Side-chain changes in a minibinder against a streptococcal amidase

The target was N-acetylmuramoyl-L-alanine amidase from Streptococcus.

Target sequence: MNGDTYYIDTNDISLEQDNTINAYIAETLGYSHTDITDDIESSFEQAAYKTDDGKPLGVIIHGTGIDNSTIESEVNYMVQSYDEEGVFVHSFIDSDTILRIADEDYKAQGAGANVNPYYIQFELTHEYSQKGFAEQLANAAYYTAYMLKKYDLPVTLG

Starting binder sequence: RRRRAKTKTVRFTPEELEDLGYEDAEEFDELYRELLEEGGDLIVRARIDDEGNVILEITFFYDDDGEFEDPEEVVRSLEHFAELIYEQWRRLS

Modelled complex:
Amino acid sequence: MNGDTYYIDTNDISLEQDNTINAYIAETLGYSHTDITDDIESSFEQAAYKTDDGKPLGVIIHGTGIDNSTIESEVNYMVQSYDEEGVFVHSFIDSDTILRIADEDYKAQGAGANVNPYYIQFELTHEYSQKGFAEQLANAAYYTAYMLKKYDLPVTLG
Amino acid sequence: RRRRAKTKTVRFTPEELEDLGYEDAEEFDELYRELLEEGGDLIVRARIDDEGNVILEITFFYDDDGEFEDPEEVVRSLEHFAELIYEQWRRLS
């Protein structure tokens, strides 16, 4: 797996395009989002991030890859399979719900060794309507911003 | 099987974020399918530069045999999502 880096100077972007999802979120939803709710699973291991300050570097957003699943079914599977598979994420997000199942003070086990020790992780369930998708994106953006601000991610020069 | 990762670094001032846009929901739905239904991942990191701008670094992971061919659509979709994140960040102050 390789990381390709794309850099865009947003000062050069002129966007006169109609953005119906962005307009819906801004104008109809007013950037509203659902509340963050908790159902923290006590069986998940609580281990420190491997960062210098013990804080996450950022947030990773996973797709579930599973059609017709719900947050409830995904969480139940993850909890029930943890002893055997050792896999969990911090949160699940859909159009109606932001559900935390692990404390972001500690790393998750939802990816590989290059990700788990460094990032808060959450999964998006599949949304089938444009409205649901827009609402899910609003919730995902809120959770991401909330976590980035909660951990005061460092100012990095250049 | 190869996997490819795309990273977008977006630097914002509040005025620049108001100018970002995205085409219609059909383009976003295609990226959504690639990212979510096939197990694609986004990594978002944030930092603040010495001018006070929020810098979002977004890495996009996908399978080589995915159906998504247009990197400019990926970039535009990442700009849209970055705008949403920044707006929520600003409101949390």

All structures and effects described here were predicted by computation, and none was measured experimentally.

1. The first round made two changes to the starting binder: D29E in helix 2, where D29 had no lasting target contact, and F81Y in helix 3, where F81 lay against target I61, L137 and A141. Predicted binding was weaker, and the starting design remained the baseline. The variant could not be placed reliably. A hydroxyl may be unwelcome in that nonpolar patch, although the two changes were not separated.

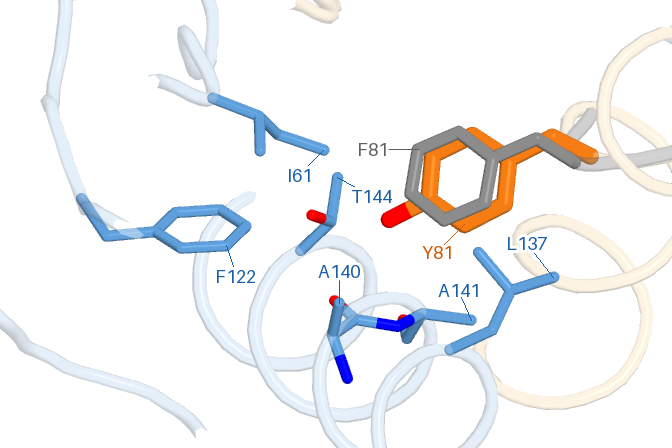
F81Y, with the old side chain in gray, the new one in orange, and target residues including I61, L137 and A141 in blue. The close-ups each come from a single predicted structure, whose polar contacts are dashed; the description keeps to bonds found in a majority of the models.

2. V44H altered a strand 2 valine that paired with the backbone of target V59 and touched T144. The change was predicted to destabilize the complex greatly. No dependable binding arrangement emerged, perhaps because the larger, polar histidine did not fit where the two backbones met.

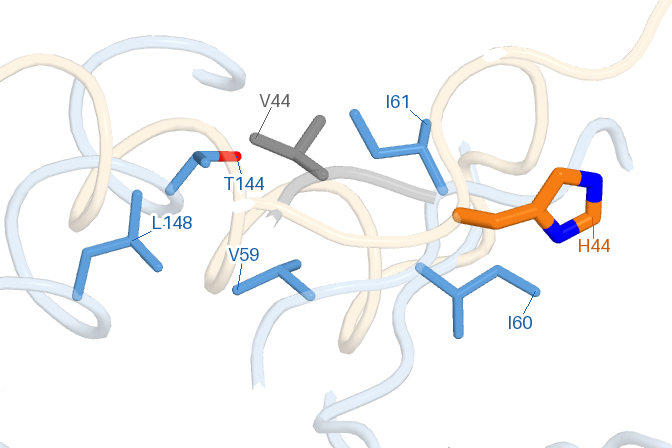
V44H, with the variant laid onto the earlier pose, near target V59, I61 and T144.

3. T9I, in strand 1, was combined with the loop change E23Q. T9 had grazed target Y7 and I8, while E23 had no consistent partner. The variant was a poorer predicted binder. I9 only brushed target Y6, and the binder shifted: its E83 lost a hydrogen bond to target N22, and its L84 exchanged target L137 for Y31. These indirect losses may explain the result.

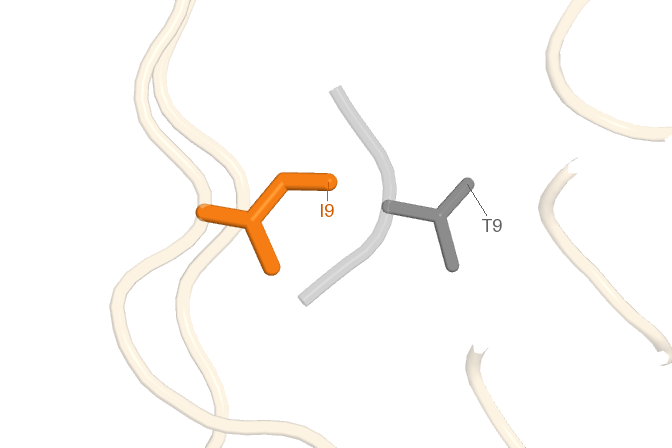
T9I, with the old binder laid onto the new pose and no target residue near enough to draw.

4. W89Y replaced a tryptophan near the end of helix 3 that rested on target K149 and hydrogen-bonded to it through the backbone. Predicted binding was much stronger, and this design became the baseline. Y89 kept both interactions and also reached target L148 and P154. The smaller ring probably fitted better between these nonpolar side chains and the aliphatic stem of the lysine.

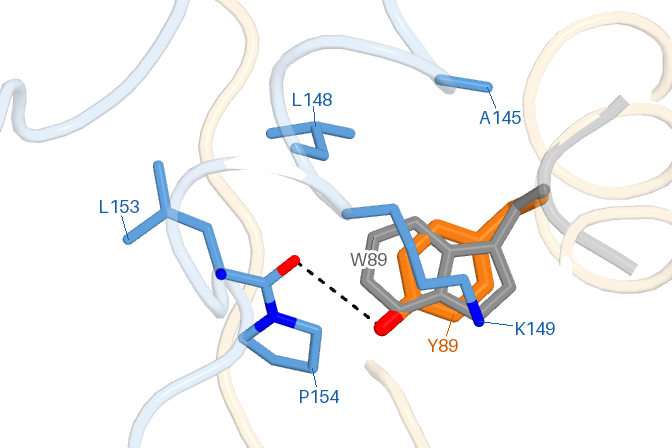
W89Y beside target L148, K149 and P154.

5. In strand 2, D41S shortened an aspartate that touched target I60 and H62 and hydrogen-bonded to the latter. The result was a far poorer predicted binder. S41 held no lasting contact, and in the shifted complex binder D29 and Y32 lost interactions in the target's T20–I21 segment. Serine presumably lacked the reach and charge to engage the histidine.

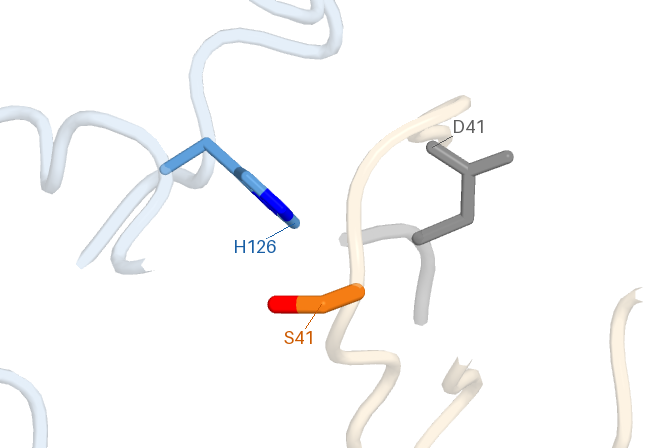
D41S and target H126, with the old binder laid onto the new pose.

6. Y89Q exchanged the ring lying against target L148, K149 and P154 for a flexible amide. Predicted binding became much weaker. The binder had no reliable position on the target, which suggested that glutamine could not replace the flat, largely nonpolar surface of tyrosine.

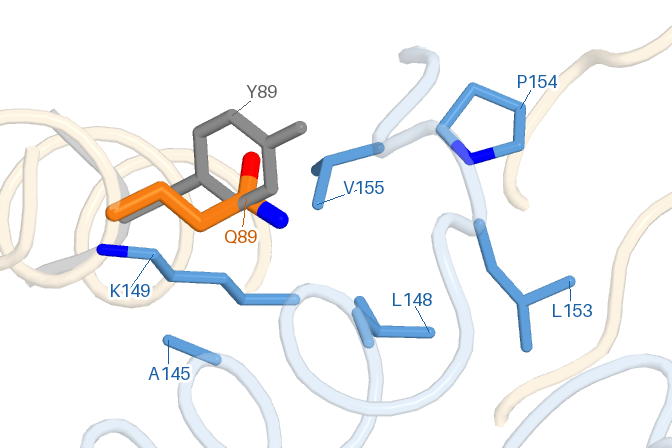
Y89Q with target residues including L148, K149 and P154.

7. E87Q and Q88N changed neighbors in helix 3. E87 had touched target Y31, while Q88 had hydrogen-bonded to the Y31 backbone and contacted target A141 and Y142. Together the changes were predicted to destabilize the complex. Q87 still met target Y31, but N88 retained only Y142, plausibly because its amide fell short of the backbone. The binder also shifted, gaining a hydrogen bond from its Y22 to target Y31 but losing contacts with target T20 and I21.

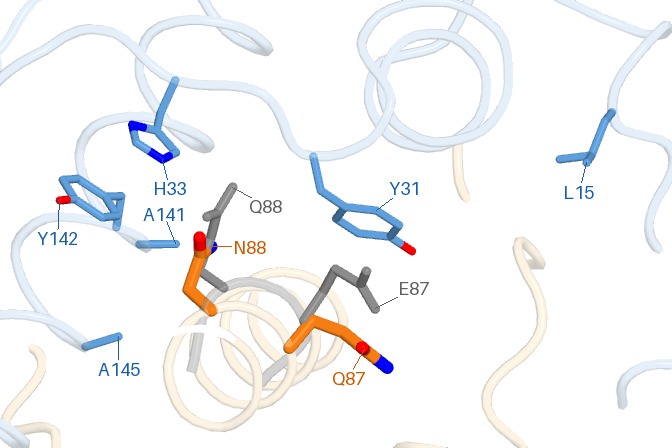
E87Q and Q88N near target Y31, A141 and Y142.

8. This round paired P71K, at a helix 3 position without a regular target partner, with Y89W, at the tyrosine contacting target L148, K149 and P154. The pair gave a much poorer predicted binder. W89 touched only K149, and a shift cost contacts with target T20, I21 and N22. Given round 4, the tryptophan was the likely cause, though P71K may have contributed.

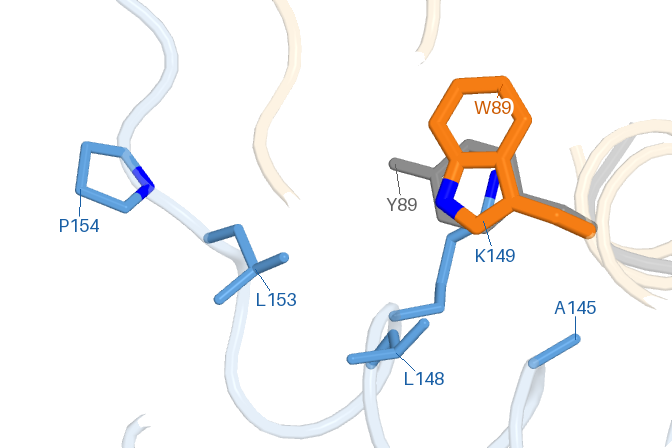
Y89W alongside target L148, K149 and P154.

9. A25S changed a loop alanine that brushed target T20, and Y89F removed the hydroxyl from the ring lying on target L148, K149 and P154. Predicted binding was stronger, and both changes entered the baseline. F89 kept those three partners, suggesting that the hydroxyl was dispensable, while S25 only grazed target N19. Helix 2 resettled: binder D29 left target T20 and I21, binder F28 met I21, and binder Y32 reached target F133 and hydrogen-bonded to the E127 backbone. Neither change could be credited alone.

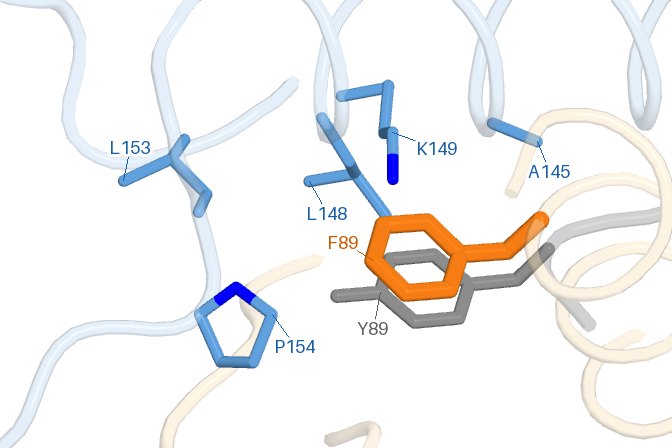
Y89F among target L148, K149 and P154.

10. Q88N was made alone, at the glutamine that bonded to the backbone of target Y31 and leaned on Y142. It weakened predicted binding. N88 touched target A141 and Y142 but lacked the hydrogen bond, and binder L84 also left Y31. New contacts with target N22 and K149 apparently did not compensate, supporting the inference that glutamine's length mattered.

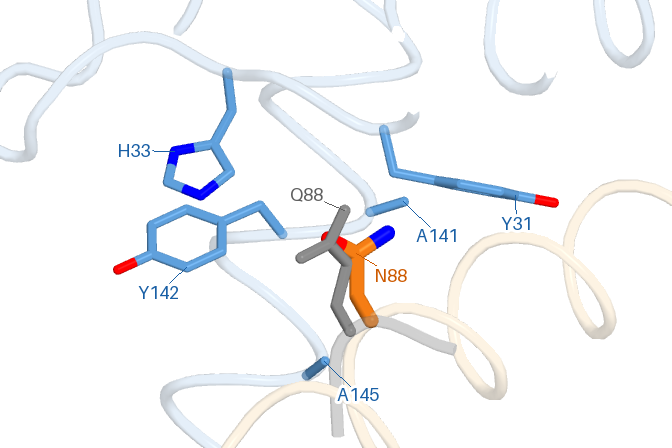
Q88N with target Y31, A141 and Y142.

11. R33Q, at a helix 2 residue with no persistent contact, accompanied I85V in helix 3, where I85 sat against target A141, T144 and A145. A large destabilization of the complex was predicted. V85 kept the same partners, but the binder moved, and its Y32 and L36 lost interactions with target E127. Valine may have packed less snugly, although this round alone could not separate the changes.

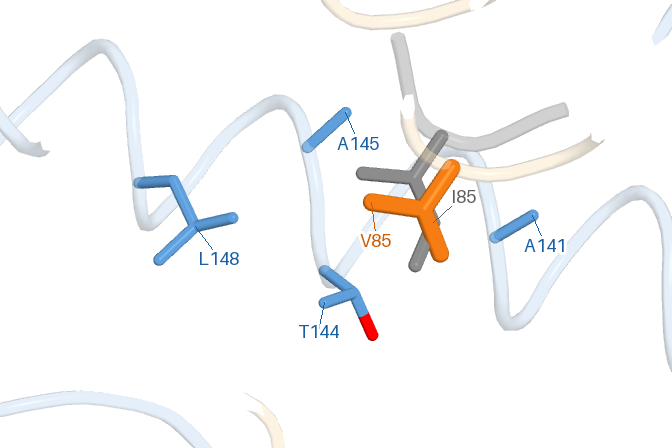
I85V facing target A141, T144 and A145.

12. Two loop residues were replaced in R3Y and D24R. R3 had no stable contact, and D24 only skimmed target T20. Predicted binding was far weaker. Neither new residue engaged the target, while binder F28 and Y32 lost interactions with target I21, E127 and F133. Altered charge might have favored the shifted arrangement, but the local contacts offered no explanation.

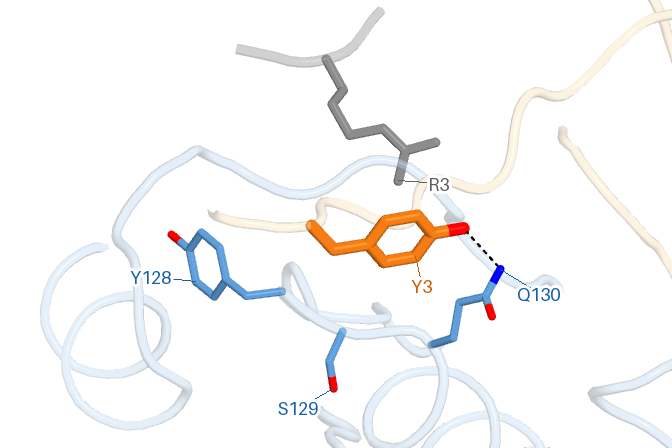
R3Y with target Y128, S129 and Q130, the old binder laid onto the new pose.

13. R47E reversed the charge of a strand 2 residue lightly touching target P154, V155 and L157, and H80Y replaced a helix 3 histidine that lay against target N22 and hydrogen-bonded to it. This variant was a much poorer predicted binder. E47 made no lasting contact, Y80 touched N22 without the bond, and binder L36 left target E127. The lost bond, the reversed charge or both could have been responsible.

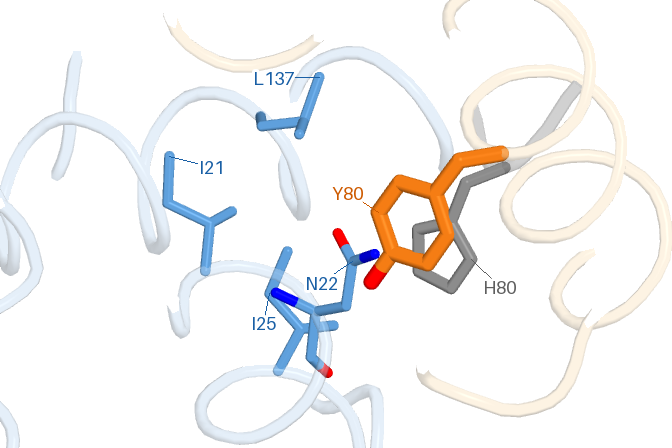
H80Y near target I21, N22 and I25.

14. I85V alone trimmed a methyl group from the side chain facing target A141, T144 and A145. It was predicted to destabilize the complex severely, so R33Q had not been needed for such a loss in round 11. V85 retained its neighbors, and binder F61 gained contact with target N2. The contacts did not explain the decline, but such small target residues may need isoleucine's bulk to fill the space above them.

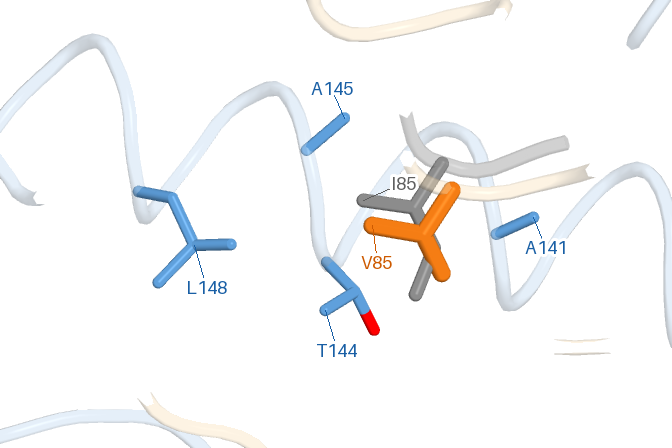
I85V opposite target A141, T144, A145 and L148.

15. D63R, at a loop position with no settled contact, was joined by H80Q, at the histidine bonded to target N22. Predicted binding was essentially unchanged, and the baseline was kept. Q80 preserved both the packing and the hydrogen bond, while binder L84 gained target L137. Glutamine's amide could apparently stand in for a histidine ring nitrogen.

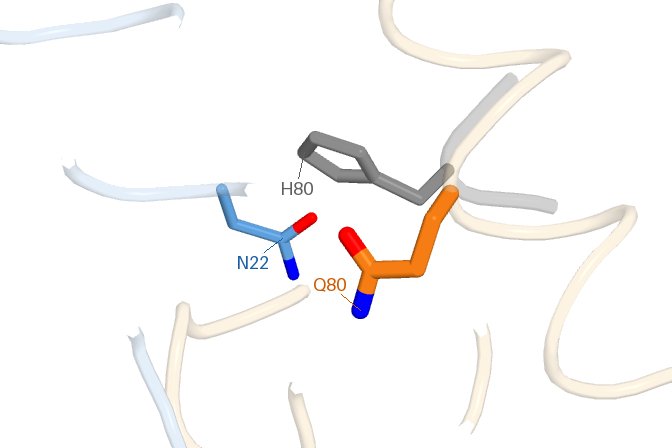
H80Q beside target N22.

16. I43F enlarged a strand 2 residue resting on target I60 and Y119. Much weaker binding was predicted. F43 kept only I60, and the binder adopted a different pose. The rigid ring probably could not occupy the space that had suited the branched isoleucine.

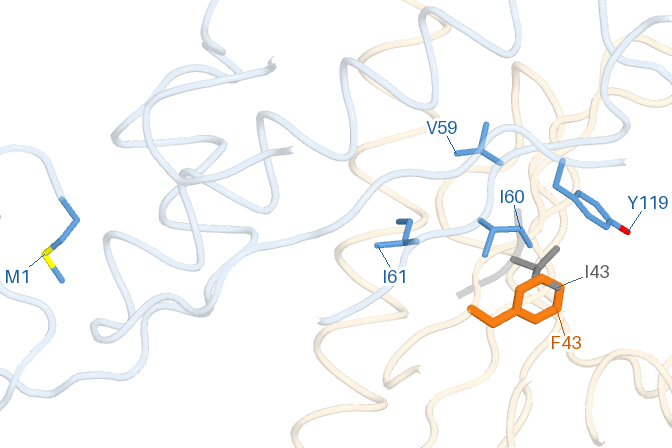
I43F with target residues including I60 and Y119.

17. R3L removed a positive charge from the binder's N-terminal loop, where R3 had no sustained contact. The outcome was a far poorer predicted binder. L3 likewise found no partner, and binder L36 lost target E127 as the complex shifted. Direct contacts did not account for so large an effect.

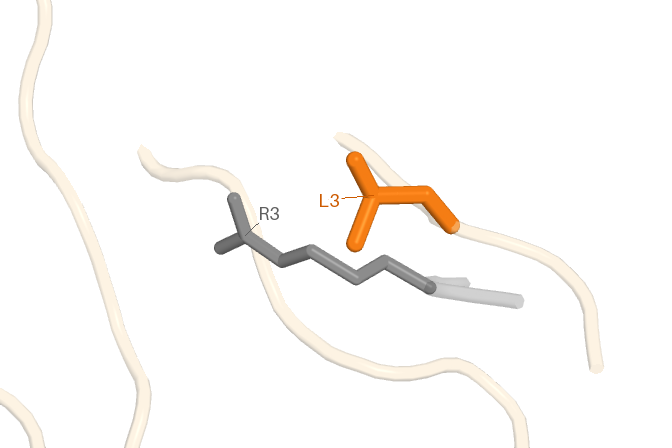
R3L, with the old binder laid onto the new pose and no target residue within drawing distance.

18. L35H changed a helix 2 leucine that grazed target G63, T64 and L124, and I48W changed a strand 2 isoleucine that touched target P154 and paired with the V155 backbone. Predicted binding was much weaker. H35 had no steady partner, W48 exchanged both interactions for contact with target L153, and helix 2 lost contacts with target I21 and E127. The bulky indole may have disrupted the backbone pairing, although L35H could also have contributed.

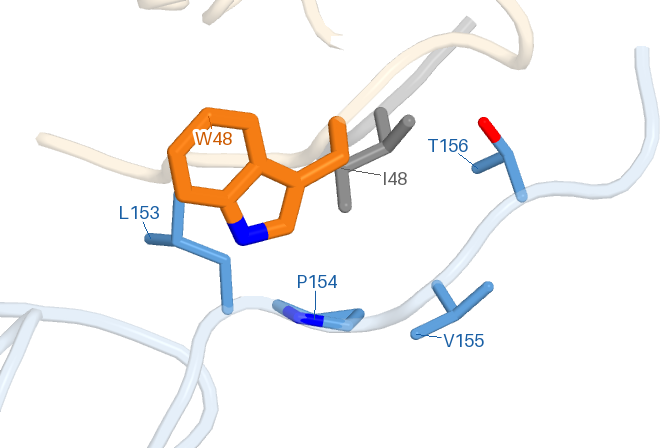
I48W near target L153, P154, V155 and T156.

The best design was the baseline from round 9. It differed from the start by A25S and W89F and was a much better predicted binder, with a confidently modelled interface.

Final binder sequence: RRRRAKTKTVRFTPEELEDLGYEDSEEFDELYRELLEEGGDLIVRARIDDEGNVILEITFFYDDDGEFEDPEEVVRSLEHFAELIYEQFRRLS

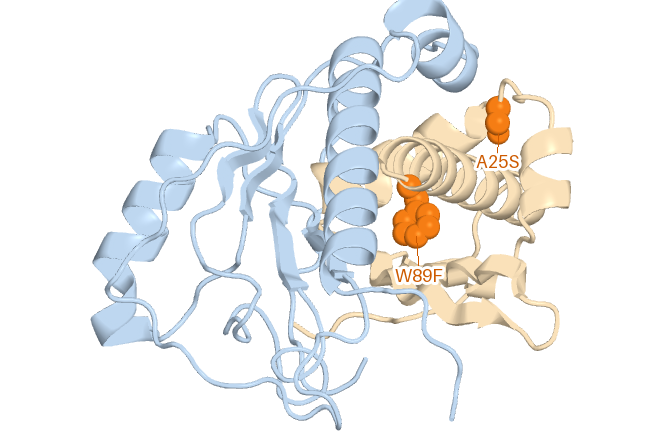
The whole final complex, with the target in pale blue, the binder in pale orange and the side chains that differ from the start as orange spheres.

The predictions favored a binder that paired strand 2 with the target backbone and packed helices alongside it. Binder G40, L42, V44 and I48 made the backbone hydrogen bonds, to target G63, I61, V59 and V155 respectively. Branched aliphatic side chains were preferred at binder positions 43 and 44, and tentatively 48, as was aspartate at 41 opposite target H62. In helix 2, F28, Y32 and L36 supplied large, mostly nonpolar surfaces around target I21, E127 and F133.

In helix 3, the clearest predicted gain came from a single aromatic ring at position 89, with either tyrosine or phenylalanine covering target L148, K149 and P154. The models also favored isoleucine at binder position 85, glutamine at 88 to reach the target Y31 backbone and, less certainly, phenylalanine at 81 and histidine or glutamine at 80 for target N22. They argued against shortening binder residues 41, 85 or 88, introducing rings at 43 or 44, and placing tryptophan or glutamine at 89. Replacing binder R3 was also disfavored, so a residue without a lasting contact was not necessarily free to change.